User: What does a nanobody need in order to hold a surface that is oily in one strip and acidic right beside it? The target is a phage gp6-like head-tail connector protein from Sphingomonadaceae. Its site is built mostly from β-strands, where valines and a phenylalanine sit among serines, threonines and acidic residues. These are the starting sequences, numbered sequentially along each chain.

Target: MPEPITLAEAKAHCRVLDDSEDSLFPGWIAAAREVVENFTGHILAPREVTQTFDDFGRVELRAWPIAADAVFVVSYTDPAGVDHVVGDARLISGVRPARLRPAFGAAWPMPLYSPGAVSVTVTAGYATPADVPQSLKQAMLLLIGHYFANRDAVITGTISGELPLGVEALCRPYRMVWIA

Starting nanobody: QVQLQESGGGLVQAGGSLRLSCAASGHTDSTEVMGWFRQAPGKEREFVGAILWLGGKTSYADSVKDRFTISRDNAKNTVYLEMNNLKPEDTAVYYCAAGKPFDGGWSDPDNYLYWGQGTQVTVSS

The two are predicted to dock like this:
């Protein structure tokens, strides 16, 4: 899966003109993506995400963003212990959190009374690097620049875990507290 | 259309292990279920286990639970059946199948649209 920031973009940000540090940049790019993902709760590189539920009462997905045409599957175990797929569930993804509803005019089936009887897997995240908000890409670049400037500390494992001030400001509009 | 090809069958001693493969060609729908079924001479076809392509959730018949493991390799478009602690009663032709069993359970062979030709597994005592 492609990173939101390419090697070339990261090098340009750091004003690196040669290939002497190419082996370090992939790690910095991945670390920056993970920091921004953890802070915002947004998935910046697309991936399969599985979430389980005890029943169909409130099927709200933690993963975000989820495209309206995202590939997903809903499965459940029935009271006899038989596994099923729900064929025509509807994904509601225009507002966070993404939710699932049964087909129009239908009800959810009855799952086994047991933890995790319902399972949803969805392909989540921004589909391409171009879809990633520019402010989040900029936050990644600030982090990459920080790692580059402190590369001896990163190599030795002594770098601080605190976010640079500009990173937090760039990410804040995308950070959303889960409302139950 | 989906074409399924099983491989890896053979003769094995009781207590032994065997790994079957099911290579799928033409398959592009990750919302399908891939099933393993078996049929012994003079018996009806029975469910062994299945795997949901998206996310990899598995289901197993009680008779093979804890001994058999189903896995997938998305890059090779292939599903595997790892069979451990084999018993003579596991002797059968093993089939892989693909479908979307929306109206029935994963264990019902009538819910599967595509079938392989089968591979023989023989477990000697």
């Amino acid at each position: 899966m492609p990173e939101p920031i390419t090697l070339a973009e990261a090098k340009a940000h750091c004003r690196v003109l040669d290939d002497s540090e190419d082996s370090l940049f992939p790690g910095w790019i991945a670390a920056a993506r993970e920091v921004v993902e953890n802070f915002t709760g947004h998935i910046l590189a697309p991936r399969e995400v599985t979430q389980t539920f005890d029943d169909f009462g409130r099927v709200e997905l933690r993963a975000w963003p989820i495209a309206a045409d995202a590939v997903f599957v809903v499965s459940y175990t029935d009271p006899a212990g038989v596994d099923h797929v729900v064929g025509d569930a509807r994904l509601i993804s225009g507002v966070r959190p993404a939710r699932l509803r049964p087909a129009f005019g239908a009800a959810w089936p009855m799952p086994l009374y047991s933890p995790g009887a319902v399972s949803v897997t969805v392909t989540a995240g921004y589909a391409t690097p171009a879809d990633v908000p520019q402010s989040l890409k900029q936050a990644m670049l600030l982090l990459i620049g920080h790692y580059f400037a402190n590369r001896d500390a990163v190599i030795t494992g002594t770098i601080s875990g605190e976010l640079p001030l500009g990173v937090e400001a760039l990410c804040r509009p995308y950070r959303m507290v889960w409302i139950a | 259309q989906v074409q399924l090809q099983e491989s890896g069958g053979g003769l094995v001693q009781a207590g032994g292990s065997l790994r079957l493969s099911c290579a799928a060609s033409g398959h592009t729908d990750s919302t399908e279920v891939m099933g393993w079924f078996r049929q012994a001479p003079g018996k009806e076809r029975e469910f062994v286990g299945a795997i949901l392509w998206l996310g990899g959730k598995t289901s197993y018949a009680d008779s093979v639970k804890d001994r058999f493991t189903i896995s997938r390799d998305n890059a090779k478009n292939t599903v595997y059946l790892e069979m451990n602690n084999l018993k003579p009663e596991d002797t059968a032709v093993y089939y892989c199948a693909a479908g979307k069993p929306f109206d029935g359970g994963w264990s019902d062979p009538d819910n599967y649209l595509y079938w392989g030709q089968g591979t023989q597994v023989t477990v000697s005592s």

Expert: The oily strip calls for nonpolar side chains, while the acids call for positive charge or hydrogen bonds. In the starting model, the binder's L52 and L54 cover the oily part. Its K57 forms a salt bridge with the target's D83, and its R72 forms one with the target's E48. CDR3 lies along D83 to G87. Structures and verdicts alike are computed by a prediction model, not measured in an assay, so whether any of these designs really binds is unknown.

User: Take CDR3 first, with a double mutant, F102S plus W106R. What do those two residues do before the change?

Expert: F102 packs against the target's V85 and G87. W106 lies over D83, H84 and V85, and its backbone pairs with the backbone of D83. The double mutant is predicted to bind far more weakly, so the starting design remains the current lead. The model no longer places either new residue with confidence. A likely reason is the loss of two large aromatic surfaces at once, though the pair cannot show which loss matters more.

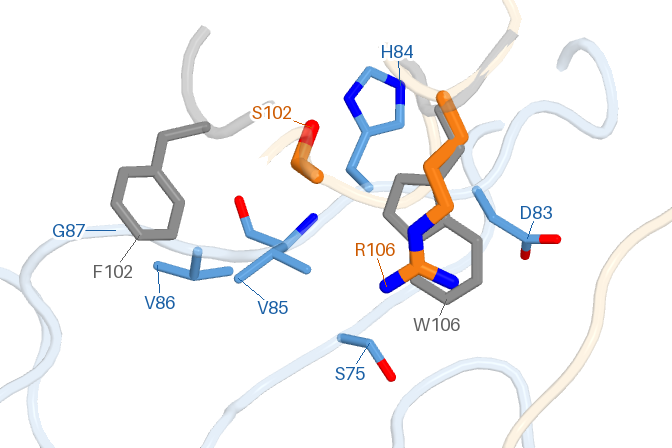
Close-up of F102S and W106R, with old side chains gray, new ones orange and the target's S75, D83, H84, V85, V86 and G87 blue. Here and below, any dashes link polar atoms that lie close in one sampled model; the text counts only contacts that most of the models share.

User: What about F102H alone? It takes the same phenylalanine off V85 and G87, but puts another aromatic ring there.

Expert: This mutation is computed to be neutral, and the current lead stays as it is. H102 only grazes the target's V85, so the contact is thinner than before. Perhaps the smaller, more polar ring still suits this spot well enough, but the contacts don't really explain why the loss costs nothing.

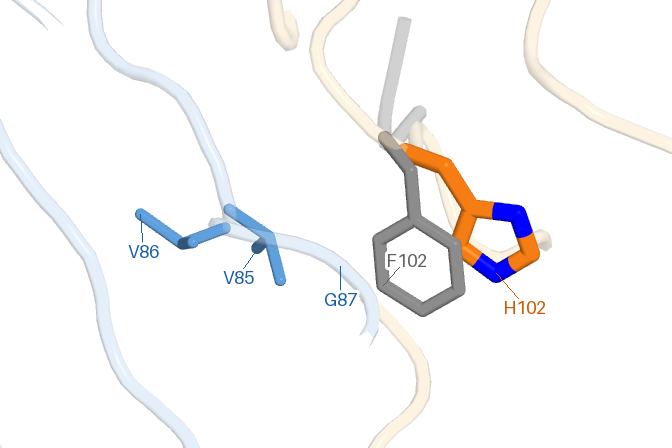
Close-up of F102H beside the target's V85, V86 and G87.

User: Next is a mutant with T31I in CDR1 and K100R in CDR3. Do those positions touch the target at all?

Expert: Hardly. T31 just brushes the target's V71 and F72, and K100 has no lasting contact. Predicted binding is weaker for the pair, and the current lead is kept. Neither I31 nor R100 gains a steady contact, and elsewhere the binder's F102 lets go of V85. That lost packing may account for the drop, but nothing shows which mutation causes it.

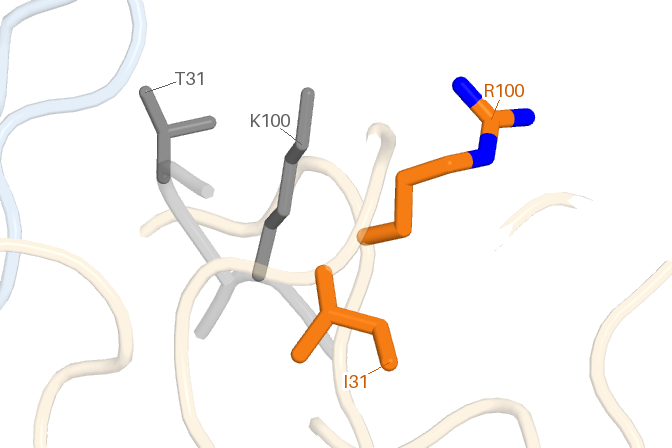
Close-up of T31I and K100R, with no target residue close enough to be drawn.

User: Now S59N in CDR2. S59 hydrogen-bonds to the target's D83 and packs against it. Asparagine is also polar and uncharged, only larger.

Expert: Even so, the mutant is predicted to bind more weakly, and S59 stays in the current lead. N59 keeps the hydrogen bond to D83 but loses the close packing. The extra bulk may fit less well here, so holding on to the hydrogen bond is apparently not enough.

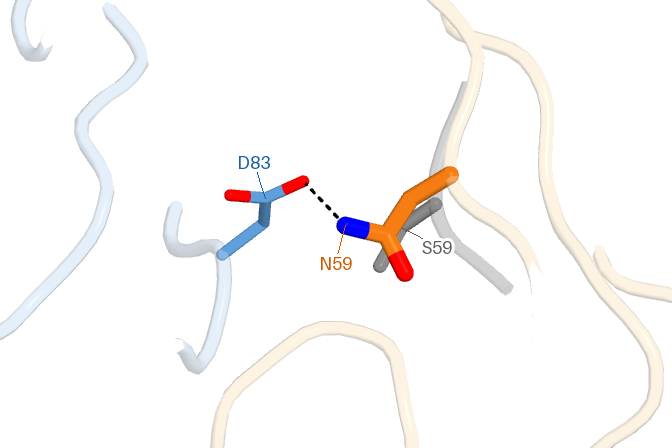
Close-up of S59N beside the target's D83.

User: Then L52F with L54T, still in CDR2. L52 rests on the target's V73, and L54 covers E48, V71, F72, V73 and T121.

Expert: The pair is computed to be strongly unfavorable, and the current lead holds. The model has no dependable placement for F52 or T54. Threonine is smaller and more polar than leucine, so it probably covers the oily strip poorly. The effect of the phenylalanine can't be separated from it.

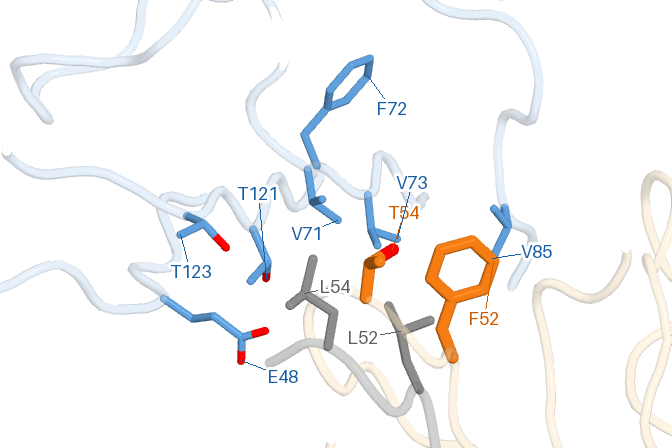
Close-up of L52F and L54T beside the target's E48, V71, F72, V73, V85, T121 and T123.

User: L52N by itself swaps the leucine on V73 for a polar side chain of similar size. How does that one come out?

Expert: Predicted binding is much weaker, so L52 is retained. The model's confidence in how the binder sits is lost along with the leucine. With only one mutation, the result belongs to this position. Asparagine's polar group is likely a poor partner for a valine.

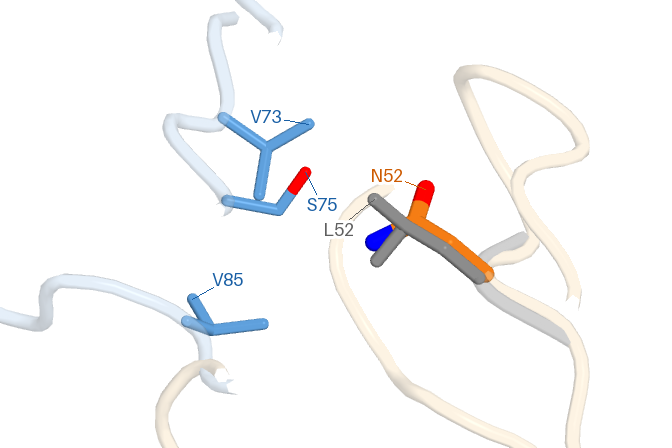
Close-up of L52N beside the target's V73, S75 and V85.

User: Consider L52F again, this time with S59K. The leucine sits on V73, the serine bonds to D83, and a lysine could in principle pair with that acid.

Expert: In principle, yes, but this mutant too is predicted to bind far more weakly, and the current lead is unchanged. Neither F52 nor K59 has a trustworthy position, so no new salt bridge can be claimed. Phenylalanine is nonpolar but bulkier than leucine, and its size may be a problem; the lysine could equally be at fault.

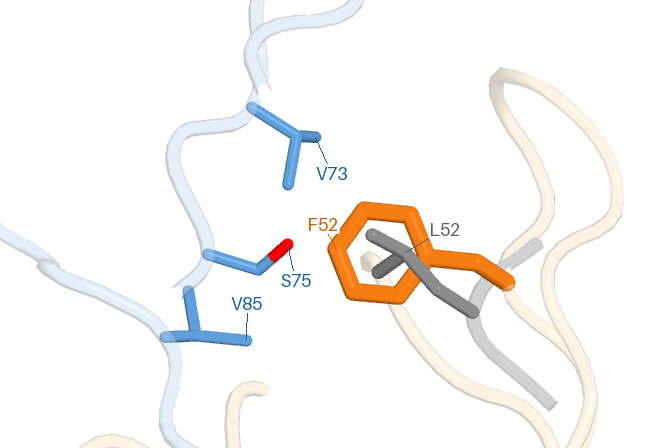
Close-up of L52F beside the target's V73, S75 and V85.

User: L54S isolates the other leucine, the one spread over E48, V71, F72, V73 and T121. What happens?

Expert: The mutation is computed to be highly unfavorable, and L54 remains. No reliable pose comes back. Serine is small and polar, so it would leave most of that oily surface uncovered, which is the probable cause.

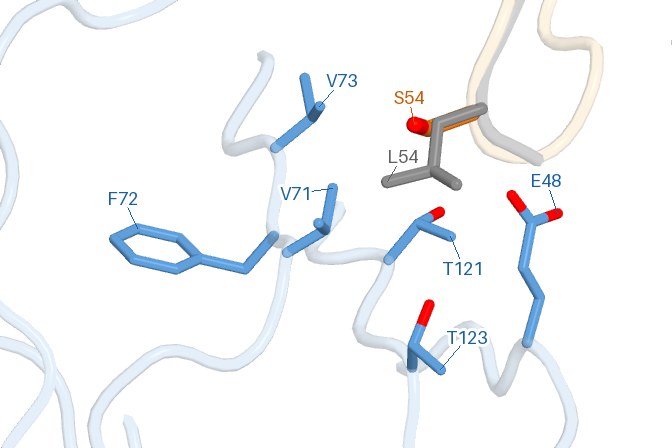
Close-up of L54S beside the target's E48, V71, F72, V73, T121 and T123.

User: And L54R? It replaces the same leucine with a long side chain that carries a positive charge, in a spot where E48 is nearby.

Expert: Length and charge don't rescue it: predicted binding is again much weaker, and the current lead stands. R54 still packs against the target's V71 and V73, but its contacts with E48, F72 and T121 are gone. The binder's K57 also loses its hydrogen bond to S75. A charged group probably sits uneasily on a mostly nonpolar patch.

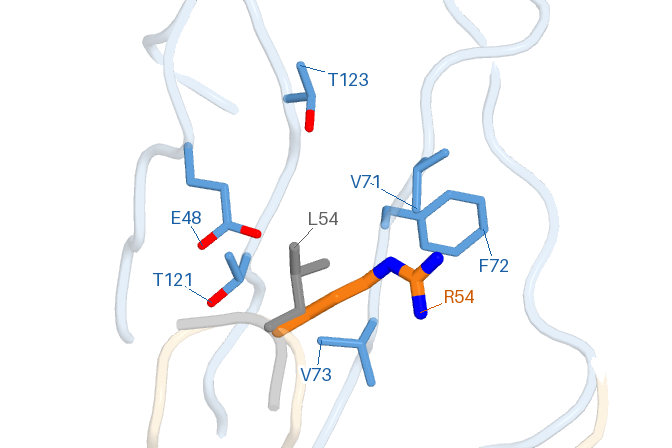
Close-up of L54R beside the target's E48, V71, F72, V73, T121 and T123.

User: Back to S59, which bonds to and packs on D83. What does S59D do?

Expert: It is predicted to bind far more weakly, so the serine is kept. D59 places a negative charge close to the target's D83, which is negative as well. Repulsion between the two is the natural explanation.

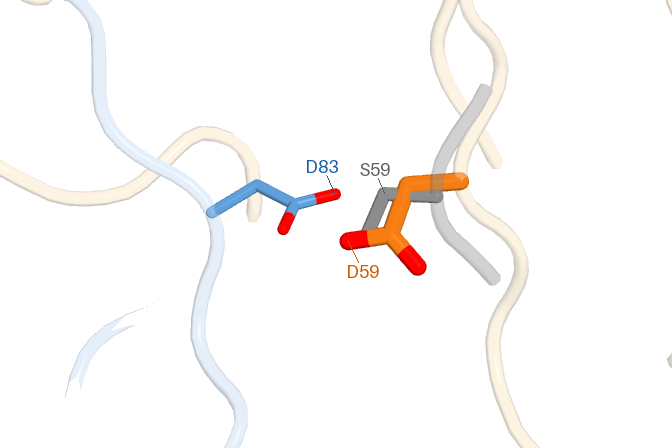
Close-up of S59D beside the target's D83.

User: Now W106I. The tryptophan packs on D83, H84 and V85 and pairs with D83 through its backbone. Isoleucine is smaller and has no ring.

Expert: This mutant is predicted to bind more tightly, and it becomes the current lead, so I106 is carried forward. I106 keeps every contact the tryptophan had. Around it, the binder's D103 now hydrogen-bonds to the backbone of G87, although its negative charge also lies near D88. G104 pairs backbone to backbone with V85, while F102 loses G87. The smaller side chain may let the loop settle closer to the target.

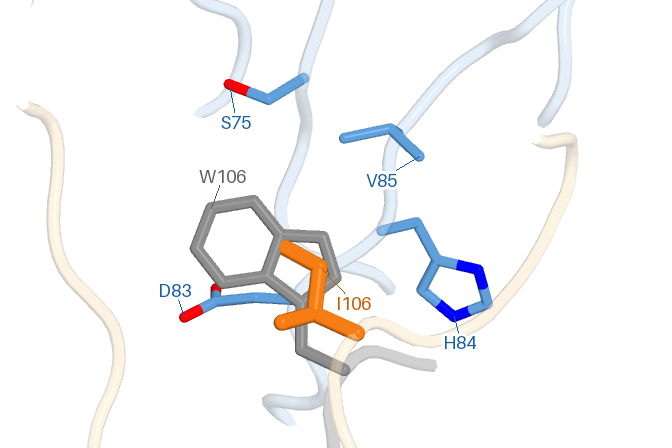
Close-up of W106I beside the target's S75, D83, H84 and V85.

User: On top of I106, try L52N with F102S. In this lead, L52 packs on both V73 and V85, and F102 packs on V85.

Expert: The double mutant is computed to be strongly unfavorable, and the current lead keeps both residues. Neither N52 nor S102 is placed with any certainty. Two nonpolar side chains have been traded for polar ones beside valines, which probably hurts, but their shares can't be divided here.

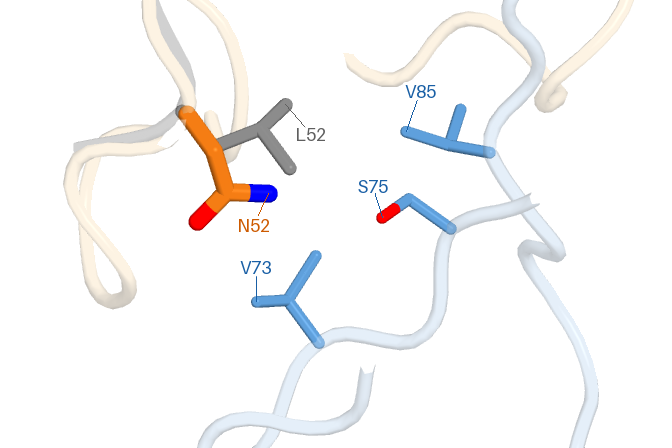
Close-up of L52N beside the target's V73, S75 and V85.

User: What about K57S with F102V? K57 now hydrogen-bonds to the target's S75 and packs on S119, while F102 still rests on V85.

Expert: Predicted binding is weaker, and the current lead is not replaced. S57 has no lasting contact, and V102 moves from V85 to G87. D103 loses its hydrogen bond to G87, and G104 its pairing with V85. Both new side chains are shorter and may simply reach less of the target, but the blame can't be assigned to one.

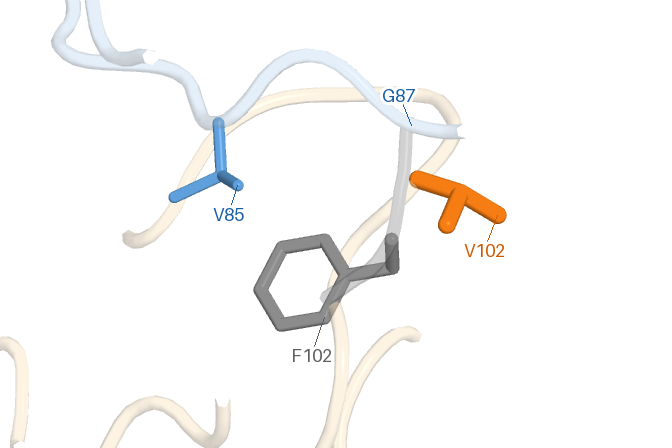
Close-up of F102V beside the target's V85 and G87.

User: Next, D29L in CDR1 with D103S in CDR3. D29 has no steady contact, while D103 bonds to the backbone of G87 with its charge near D88.

Expert: Together they are predicted to bind more tightly, so L29 and S103 join I106 in the current lead. S103 keeps the hydrogen bond to G87 and adds one to D88. Removing a negative charge next to an acid is a plausible reason. L29 still touches nothing steadily, and its share is unknown.

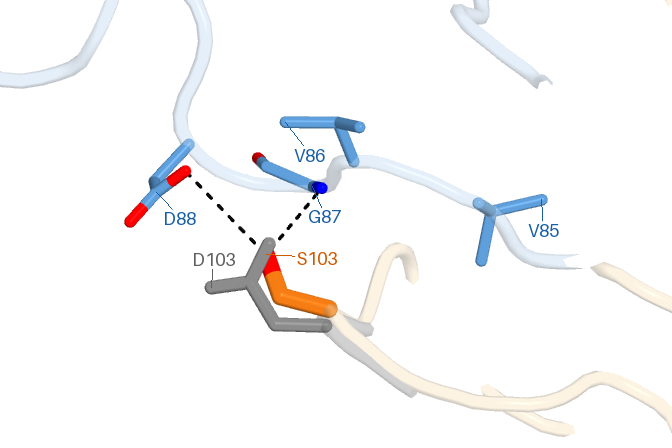
Close-up of D103S beside the target's V85, V86, G87 and D88.

User: With S103 bonded to G87 and D88, and T31 now packing on V71, how does T31Y plus S103R compare?

Expert: It is computed to be about even with the current lead, which therefore keeps T31 and S103. Y31 still packs on V71. R103 forms a salt bridge with D88 and a hydrogen bond to the backbone of the target's A107, but gives up the one to G87. The binder's L54 also reaches V122, and P101 reaches V73. An opposite charge suits D88, yet the contacts don't show why these additions bring no net gain.

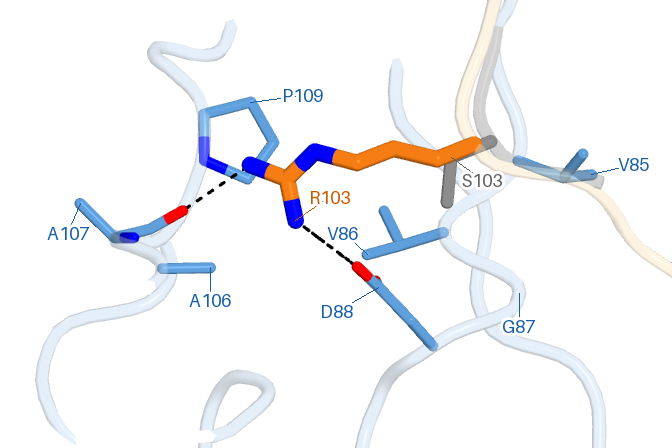
Close-up of S103R beside the target's V85, V86, G87, D88, A106, A107 and P109.

User: Then G55Y with S59G. G55 hydrogen-bonds to E48 through its own backbone, and S59 holds D83.

Expert: Predicted binding is much weaker, and the current lead stays put. The model can't settle where Y55 or G59 goes. Tyrosine's bulk may crowd a place that held only glycine, and glycine at 59 has no side chain to offer D83. Either could be responsible.

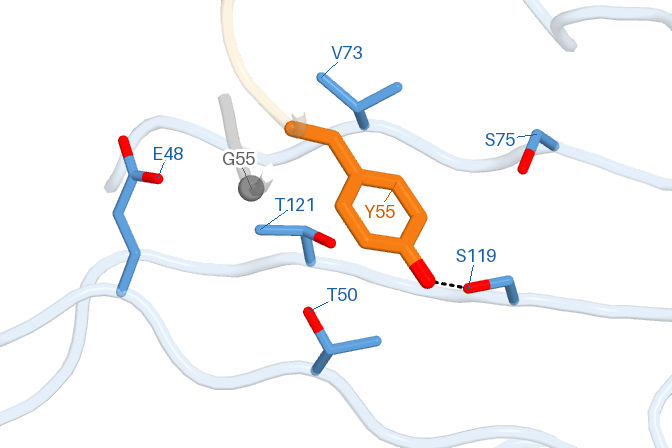
Close-up of G55Y beside the target's E48, T50, V73, S75, S119 and T121.

User: And S59H with P101L? S59 makes its usual contacts with D83, and P101 barely meets G87.

Expert: The pair is predicted to bind far more weakly, so neither mutation is taken up. H59 still bonds to and packs on D83, and L101 only skims G87, so the local contacts look intact. The losses are elsewhere: the binder's L52 leaves V85, and K57 drops its bond to S75. Histidine's larger ring may disturb its neighbors, but the contacts don't settle it.

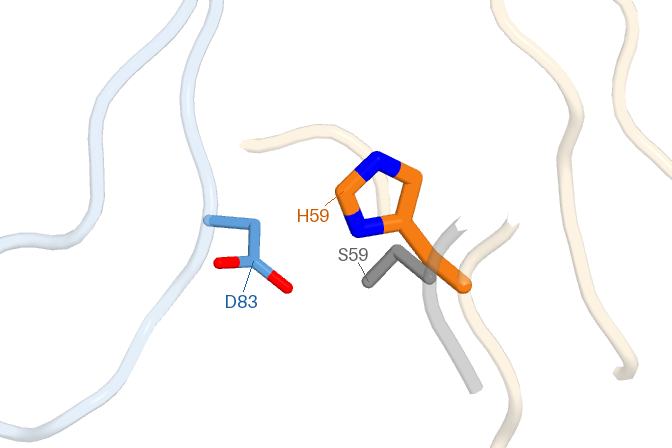
Close-up of S59H beside the target's D83.

User: So which design comes out ahead overall?

Expert: The one carrying D29L, D103S and W106I. It is predicted to bind far more tightly than the starting design, with a confidently modelled interface.

Final nanobody: QVQLQESGGGLVQAGGSLRLSCAASGHTLSTEVMGWFRQAPGKEREFVGAILWLGGKTSYADSVKDRFTISRDNAKNTVYLEMNNLKPEDTAVYYCAAGKPFSGGISDPDNYLYWGQGTQVTVSS

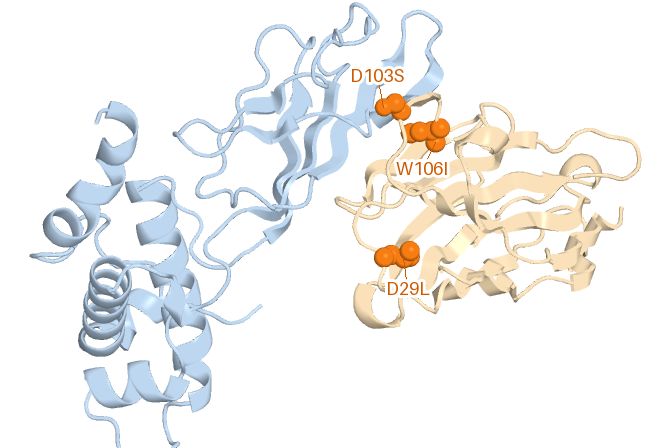
The whole final complex, with the target pale blue, the binder pale orange and the side chains that differ from the start shown as orange spheres.

User: What does this target want from a binder, then?

Expert: The predictions favor leucine at 52 and 54, over the oily strip around V71, F72, V73 and V85. Polar asparagine at 52, and serine or arginine at 54, each cost a great deal alone. Phenylalanine at 52 appears only in losing pairs, so its own effect stays open.

Beside D83, they favor a small, uncharged serine at 59. Asparagine is worse and aspartate much worse; lysine, glycine and histidine fare badly too, but only in company. At 106, isoleucine does better than tryptophan, keeping the packing with less bulk. At 102, phenylalanine serves well and histidine is tolerated, while serine and valine were seen only in losing pairs.

Near D88, a hydrogen-bonding or positive side chain at 103 looks preferable to an acid, though both examples came with a CDR1 mutation. K57 and G55 are worth keeping for their bonds to S75 and E48, with the caution that neither was changed alone. R72, paired with E48, was never varied. Above all, avoid polar replacements on the valine strip and negative charge facing D83 or D88.